# Edits to a minibinder against the sulfurtransferase subunit TusD

The starting design was a 69-residue minibinder that lay against TusD, a sulfurtransferase complex subunit from Thalassotalea, by way of a strand and three helices.

Target sequence: MKTIAVMITSSPLSNLTATSIALVEQLAARYDTEVIGVFFYQEGALNASASTAIPADEYQTIKQWQTLHQAHSIPLHLCITAAEKRGLSDDWQDSTNILPEFTVSGLGEFVSLYSAADQVIQL

Starting design: SNNRIYRVGGLLVTAAEMDEYYEKWLRENGMTEADLARVMDNPDKMEETLRRIKEFFKREAAERDRRAQ

The predicted pose of the binder on its target:
Amino acid sequence: MKTIAVMITSSPLSNLTATSIALVEQLAARYDTEVIGVFFYQEGALNASASTAIPADEYQTIKQWQTLHQAHSIPLHLCITAAEKRGLSDDWQDSTNILPEFTVSGLGEFVSLYSAADQVIQL
Amino acid sequence: SNNRIYRVGGLLVTAAEMDEYYEKWLRENGMTEADLARVMDNPDKMEETLRRIKEFFKREAAERDRRAQ
Repeated sequence: MKTIAVMITSSPLSNLTATSIALVEQLAARYDTEVIGVFFYQEGALNASASTAIPADEYQTIKQWQTLHQAHSIPLHLCITAAEKRGLSDDWQDSTNILPEFTVSGLGEFVSLYSAADQVIQL
Repeated sequence: SNNRIYRVGGLLVTAAEMDEYYEKWLRENGMTEADLARVMDNPDKMEETLRRIKEFFKREAAERDRRAQ
């Protein structure tokens, strides 16, 4: 079993993010690979926003991440510092604007994924 | 900390141990998490630094096991 960690730095509106989701799905479907976590950093933090409104006739990036998490139990790690810089908080007016499928994490969690993974893919 | 188990250099390591190794590495290198975040924003330094951290985690896990013998 080859373990893979994925780092996402592209926004949900980037063409690269659709490609990234497809790659993660293919890796998770293989019997000989395990995606041990996806870490959202920089502009990638915006993938976790509950406030993003993607028109129904466009690629549904946010829903695809949610589906991957639900179908494969892949941990989705949102970098707290990247999230806060972009107006995302789990303490927004006694609530949150972060989607529930994402786990707020620090750089220590990325370091853990990097150190444990056989391969790290940055997208 | 969570109850997750990682495999580092072929050894099983708890999430609590991973957190301990991370904090130790920061202390030994005189860095804060903010310092590491700045490294992460520099592509030339990011990959080199992460490889050094990974080798450190492997050594810490191996040392843990030697002490347990």

All structures described here were predicted by computation, and each outcome is an assessment of the modelled interface rather than a measurement.

Much of the binder gathered around the target helix running from L107 to A116. The binder's Y6 and V8 reached it from the strand, M18 and Y22 from the first helix, L36 and M40 from the second, and L50, I53, K54 and F57 from the third. Elsewhere, binder M46 rested on target M7, binder D41 and the backbone of A37 hydrogen-bonded to target Y41, and binder R4 bonded to the backbone of target I36. Each mutant was compared with its parent, the best design up to that point.

## L50N

In the binder's third helix, L50 lay against the target's aromatic F110 and Y114. When it was changed to asparagine, predicted binding was much weaker, and the edit was discarded.

N50 still met Y114 but no longer reached F110. Binder D41 also lost its hydrogen bond to target Y41, and binder K54 its contact with target S115. A short polar amide was probably a poor substitute for leucine against these rings.

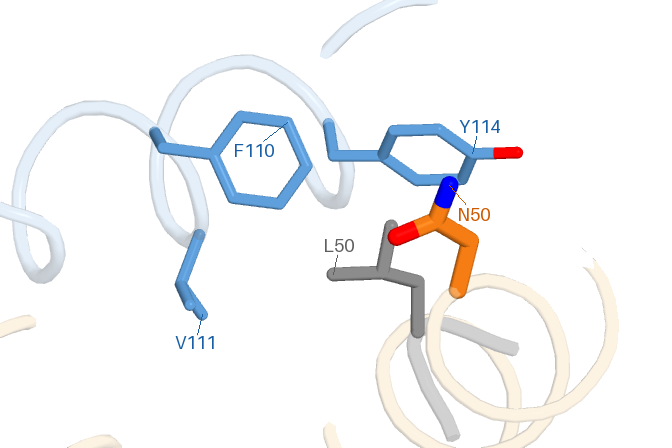
The L50N edit, with the old side chain in gray, the new one in orange, and target F110, V111 and Y114 in blue. The close-ups each come from a single predicted structure, whose polar contacts are dashed; the discussion ignores those that don't recur across predictions.

## Y22L

Y22, in the binder's first helix, covered target G108 and V111 and was replaced by leucine. The mutant came out about level with the parent in the prediction, so tyrosine stayed.

L22 only grazed those residues. Binder Y6 gained contact with target L113, while binder R4 and D41 lost their hydrogen bonds and binder L50 left target F110. Apparently neither the ring nor the hydroxyl of tyrosine was essential.

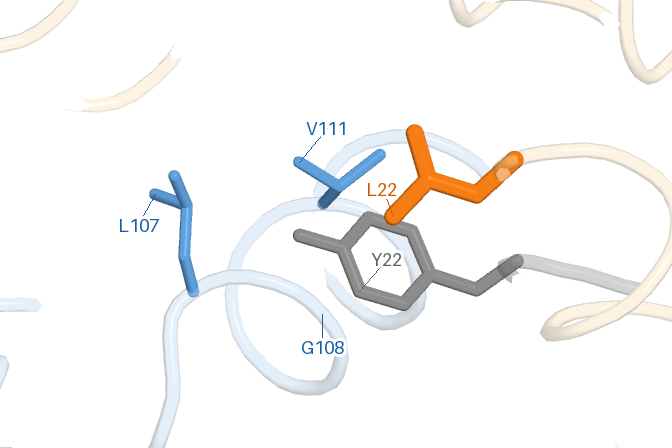
Y22L beside target L107, G108 and V111.

## Y22I

Isoleucine was next put in place of the same tyrosine over target G108 and V111. Computed binding went down sharply, and the parent was retained.

The binder shifted on the target, bringing I22 against target L107. Binder Y6 and V8 left target A116, the former now resting on target G108 and E109 and the latter on V111. Unlike leucine, isoleucine branches at the β-carbon, next to the backbone, a shape that may have sat badly in this helix.

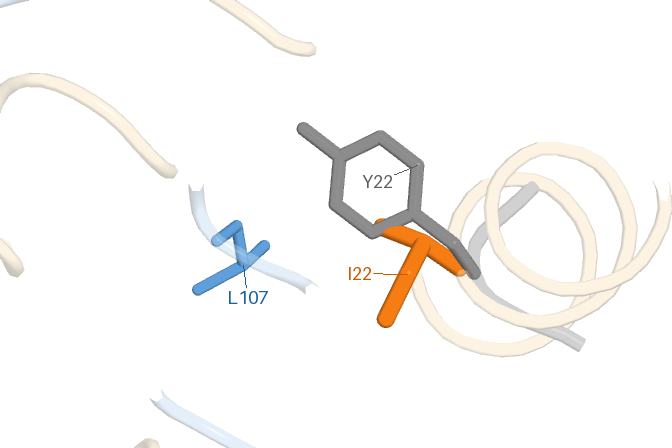
Y22I near target L107, with the old binder superimposed on the new pose.

## L36I

The binder's L36 touched target L107 from the second helix. With isoleucine there, the mutant was far inferior by the score and was set aside.

The prediction could not place it reliably on the target, so its contacts offered no explanation. Since the two side chains are alike in size and hydrophobicity, the likely difficulty was shape, or isoleucine's lower preference for helices.

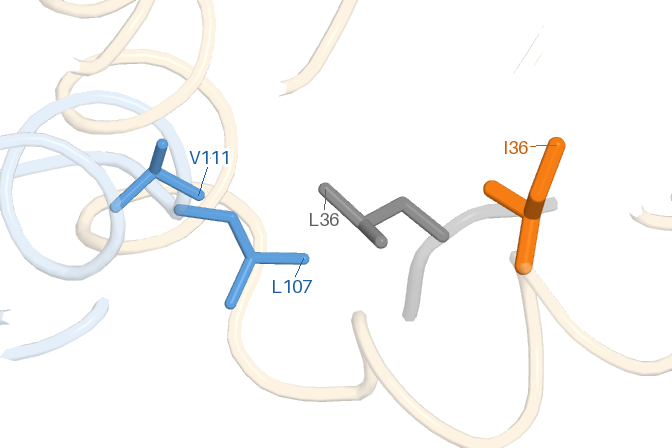
L36I laid onto the parent's pose, with target L107 and V111.

## M40S

Binder M40 stretched from the second helix across target Y41, L107 and F110, and the edit shortened it to serine. Predicted binding was essentially unchanged, and the parent kept its methionine.

S40 gave up that packing and made a backbone hydrogen bond with target Q42. New contacts formed between binder P43 and target Q42, binder M46 and target F110, and binder L50 and target V111, although the hydrogen bonds of binder R4 and D41 disappeared. The gains may have offset the losses.

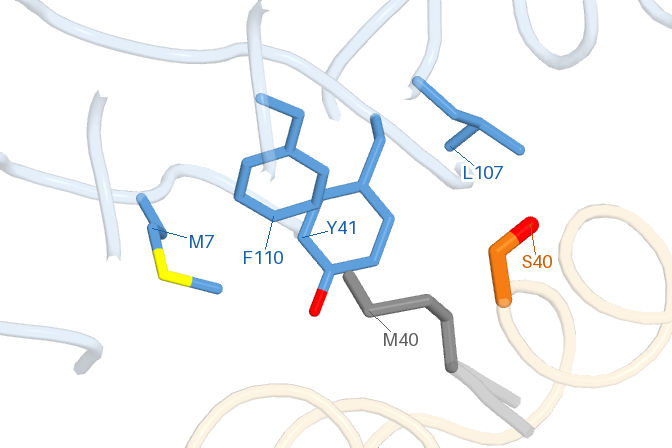
M40S among target M7, Y41, L107 and F110.

## Y6H

On the binder's strand, Y6 hydrogen-bonded to target E109 and lay over S112 and A116. A histidine in its place was predicted to bind about as well and was not adopted.

H6 kept only the contact with A116. Binder M40 now reached target V111, and binder M46 reached target T9 and Q42, while some other contacts lapsed. Either the bond to E109 contributed little or this repacking made up for it.

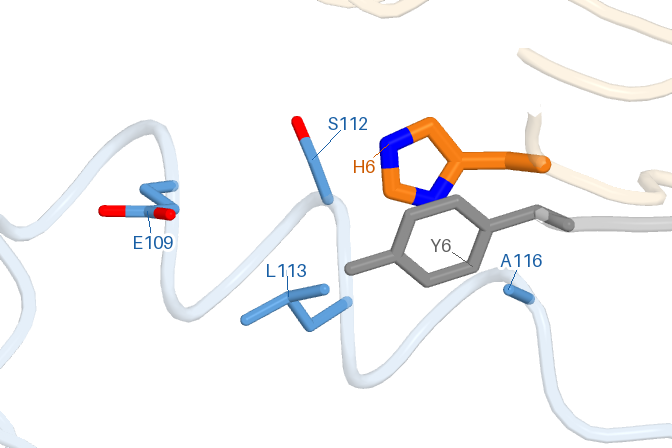
Y6H with target E109, S112, L113 and A116.

## Y22T

This mutant carried threonine where binder Y22 had rested on target G108 and V111. It came out far behind the parent in the prediction and was dropped.

T22 made only glancing contact with V111, and the other contacts held. Threonine is short and, like isoleucine, β-branched, so it probably combined poor reach with a poor fit to the helix.

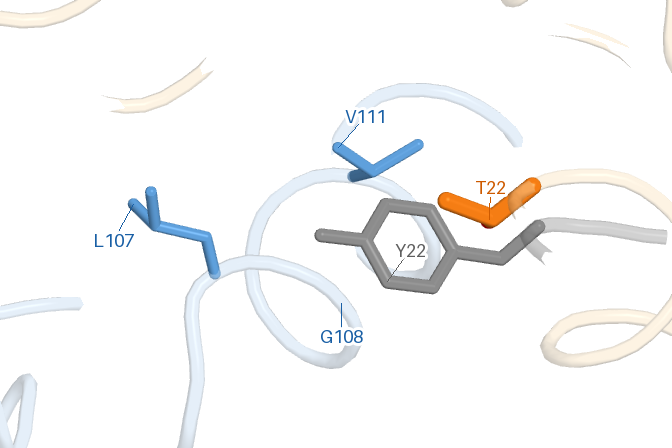
Y22T alongside target L107, G108 and V111.

## Y22V

Valine, similar to threonine in shape but nonpolar, was also substituted for the tyrosine facing target G108 and V111. The mutant was predicted to bind much worse, leaving the parent in place.

No dependable binding arrangement emerged. Isoleucine, threonine and valine had all fared badly where leucine was tolerated, which suggested that β-branching mattered more here than polarity.

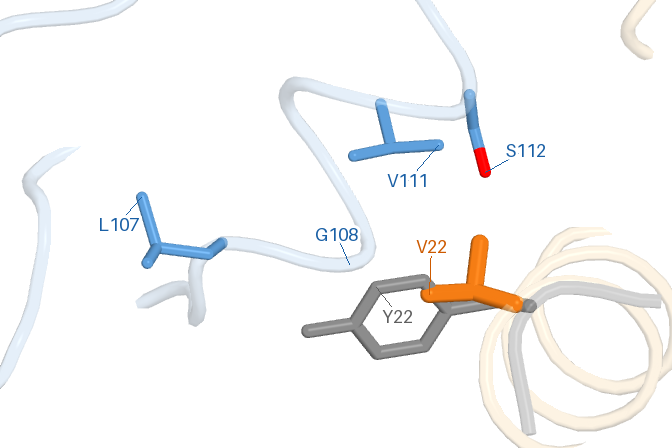
Y22V laid onto the parent's pose, with target L107, G108, V111 and S112.

## M18R

M18, in the binder's first helix, leaned on target S112 and was exchanged for arginine. Computed binding fell steeply, and the edit was not kept.

The mutant's position on the target was too uncertain for contacts to be assigned. One possibility is that arginine's bulky charged tip was hard to accommodate where neutral methionine had met the target helix.

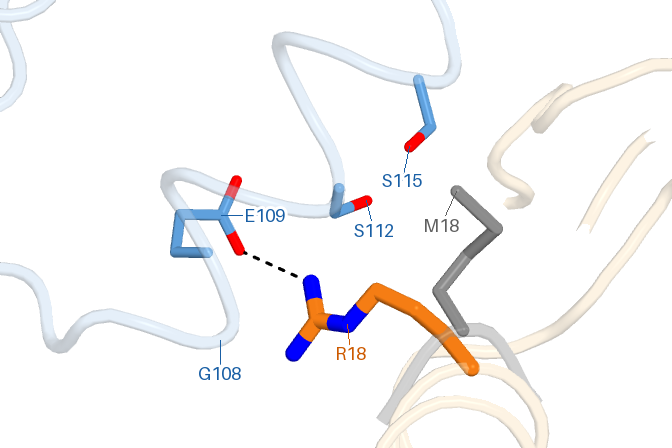
M18R with target G108, E109, S112 and S115.

## F57N

F57, in the binder's third helix, lay on target V111 and S115. When it was changed to asparagine, predicted binding was stronger, and this mutant became the parent.

N57 formed a hydrogen bond with S115. Binder Y6 gained contact with target L113, and binder D41 with target K85. In exchange, binder R4 lost its backbone bond, V8 left target A116, and binder Y22 left target V111. An amide able to pair with the serine hydroxyl plausibly suited this spot better than a phenyl ring, though the other rearrangements may have contributed.

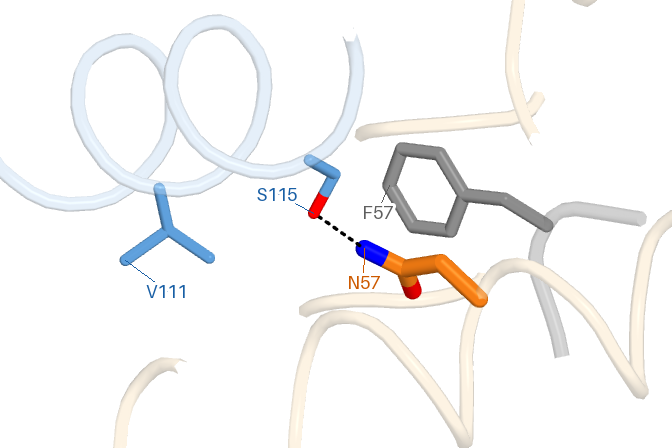
F57N next to target V111 and S115.

## M18H

In the parent now carrying N57, histidine replaced the M18 that touched target S112. The result was far inferior by the score, so methionine remained.

H18 contacted target V111 and S112 and hydrogen-bonded to the latter, and binder Y22 returned to V111. These added contacts did not explain the outcome. Taken with arginine, histidine hinted that the position preferred a flexible nonpolar side chain to a polar one.

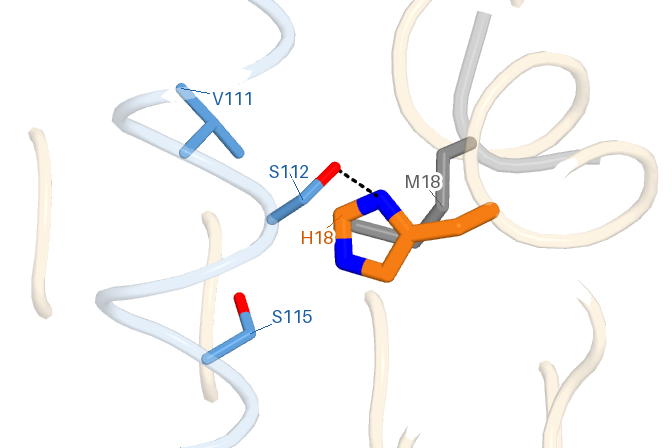
M18H with target V111, S112 and S115.

## E33K

In the parent, E33 of the second helix rested against target L107. Reversing its charge with lysine made predicted binding much weaker, and the edit was rejected.

The prediction gave no trustworthy placement from which to read contacts. Lysine also has a hydrocarbon stem that could meet a leucine, so the change in charge seemed the likelier cause, whether it acted across the interface or within the binder.

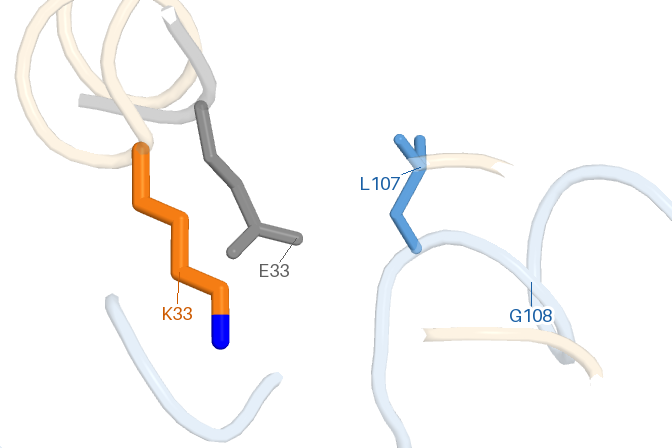
E33K near target L107 and G108.

## R38E

Binder R38, also in the second helix, had no consistent contact with the target and was changed to glutamate. This mutant finished far behind in the prediction and went no further.

It could not be positioned on the target with confidence, and the parent's contacts gave no reason why. The arginine may have supported the binder's own fold by balancing nearby acidic residues.

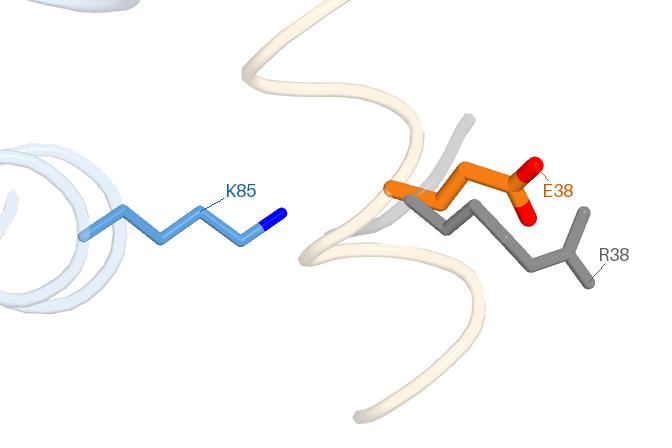
R38E laid onto the parent's pose, with target K85.

## A37E

The neighboring binder residue, A37, only brushed target Y41, T81 and L107 in the parent. With glutamate in its place, computed binding went up, and the edit joined F57N in a new parent.

E37 made a salt bridge with target K85, hydrogen-bonded to T81 and lay against L107. Binder R4 and Y6 bonded to the target's I36 backbone and E109, respectively, and binder V8 met target S115. A few contacts lapsed, including that of binder D41 with K85. Glutamate seemed well matched to this mixed patch, its stem covering the leucine while its carboxylate reached polar partners that alanine could not engage.

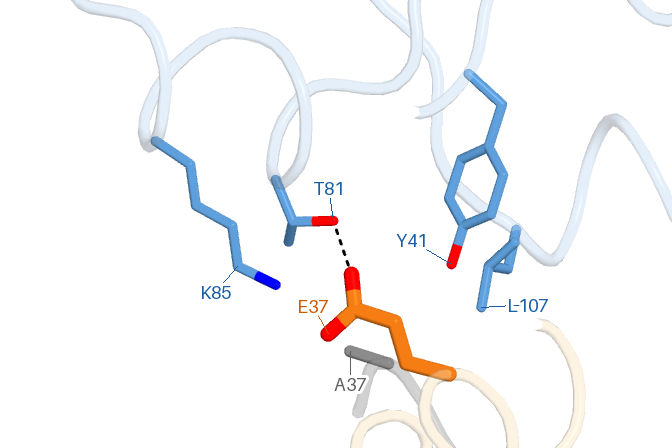
A37E among target Y41, T81, K85 and L107.

## A62E

Glutamate was then introduced at A62, a residue of the binder's third helix with no lasting target contact. Predicted binding stayed about the same, and alanine was retained.

E62 likewise remained clear of the target. With no partner across the interface, the added charge presumably had little to act on.

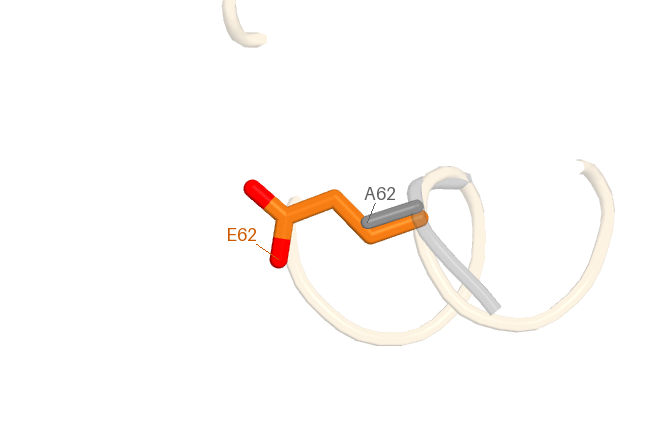
A62E, with no target residue near enough to be drawn.

## L50Y

Tyrosine was substituted for binder L50, which still sat against target F110 and Y114. The mutant was predicted to bind far worse than the parent and was not carried forward.

Y50 kept both contacts and also reached target V111, but binder E47 lost the hydrogen bond it made to Y114 in the parent. The larger ring may have crowded the site. Together with the asparagine result, this pointed to a need for a nonpolar side chain of about leucine's size.

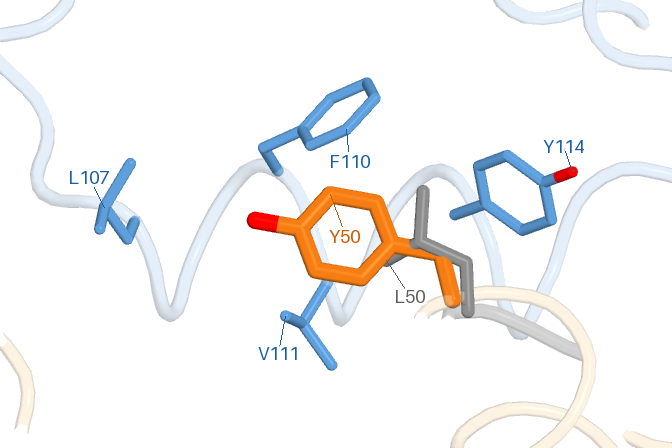
L50Y with target L107, F110, V111 and Y114.

## The design carrying F57N and A37E

The best design overall combined F57N and A37E. Its predicted binding was far stronger than that of the starting design, and its interface was modelled with confidence.

Final design: SNNRIYRVGGLLVTAAEMDEYYEKWLRENGMTEADLERVMDNPDKMEETLRRIKEFNKREAAERDRRAQ

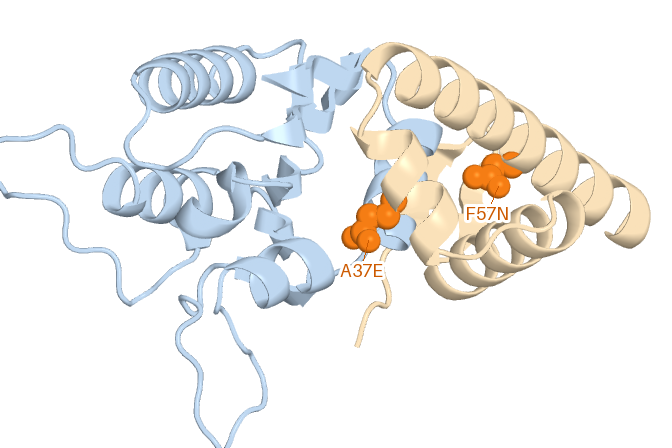
The whole final complex, with the target in pale blue, the binder in pale orange, and binder E37 and N57 as orange spheres.

The predictions favored a binder that covered the target's L107, F110, V111 and Y114 with well-fitted nonpolar side chains, notably leucines at binder positions 36 and 50. They also favored methionine at 18, against target S112, and tyrosine or leucine at 22, near target G108. Around this core they rewarded polar groups with specific partners: glutamate at 37 for target T81 and K85, and asparagine at 57 for target S115. Binder positions 6, 40 and 62 each tolerated the one substitution tried.

The changes to avoid, by the same predictions, were β-branched residues at binder positions 22 and 36, arginine or histidine at 18, a small polar or large aromatic residue at 50, and charge reversal at E33 or R38. Extra contacts alone did not ensure stronger predicted binding, which appeared to depend on side chains whose shape and polarity matched the target surface they faced.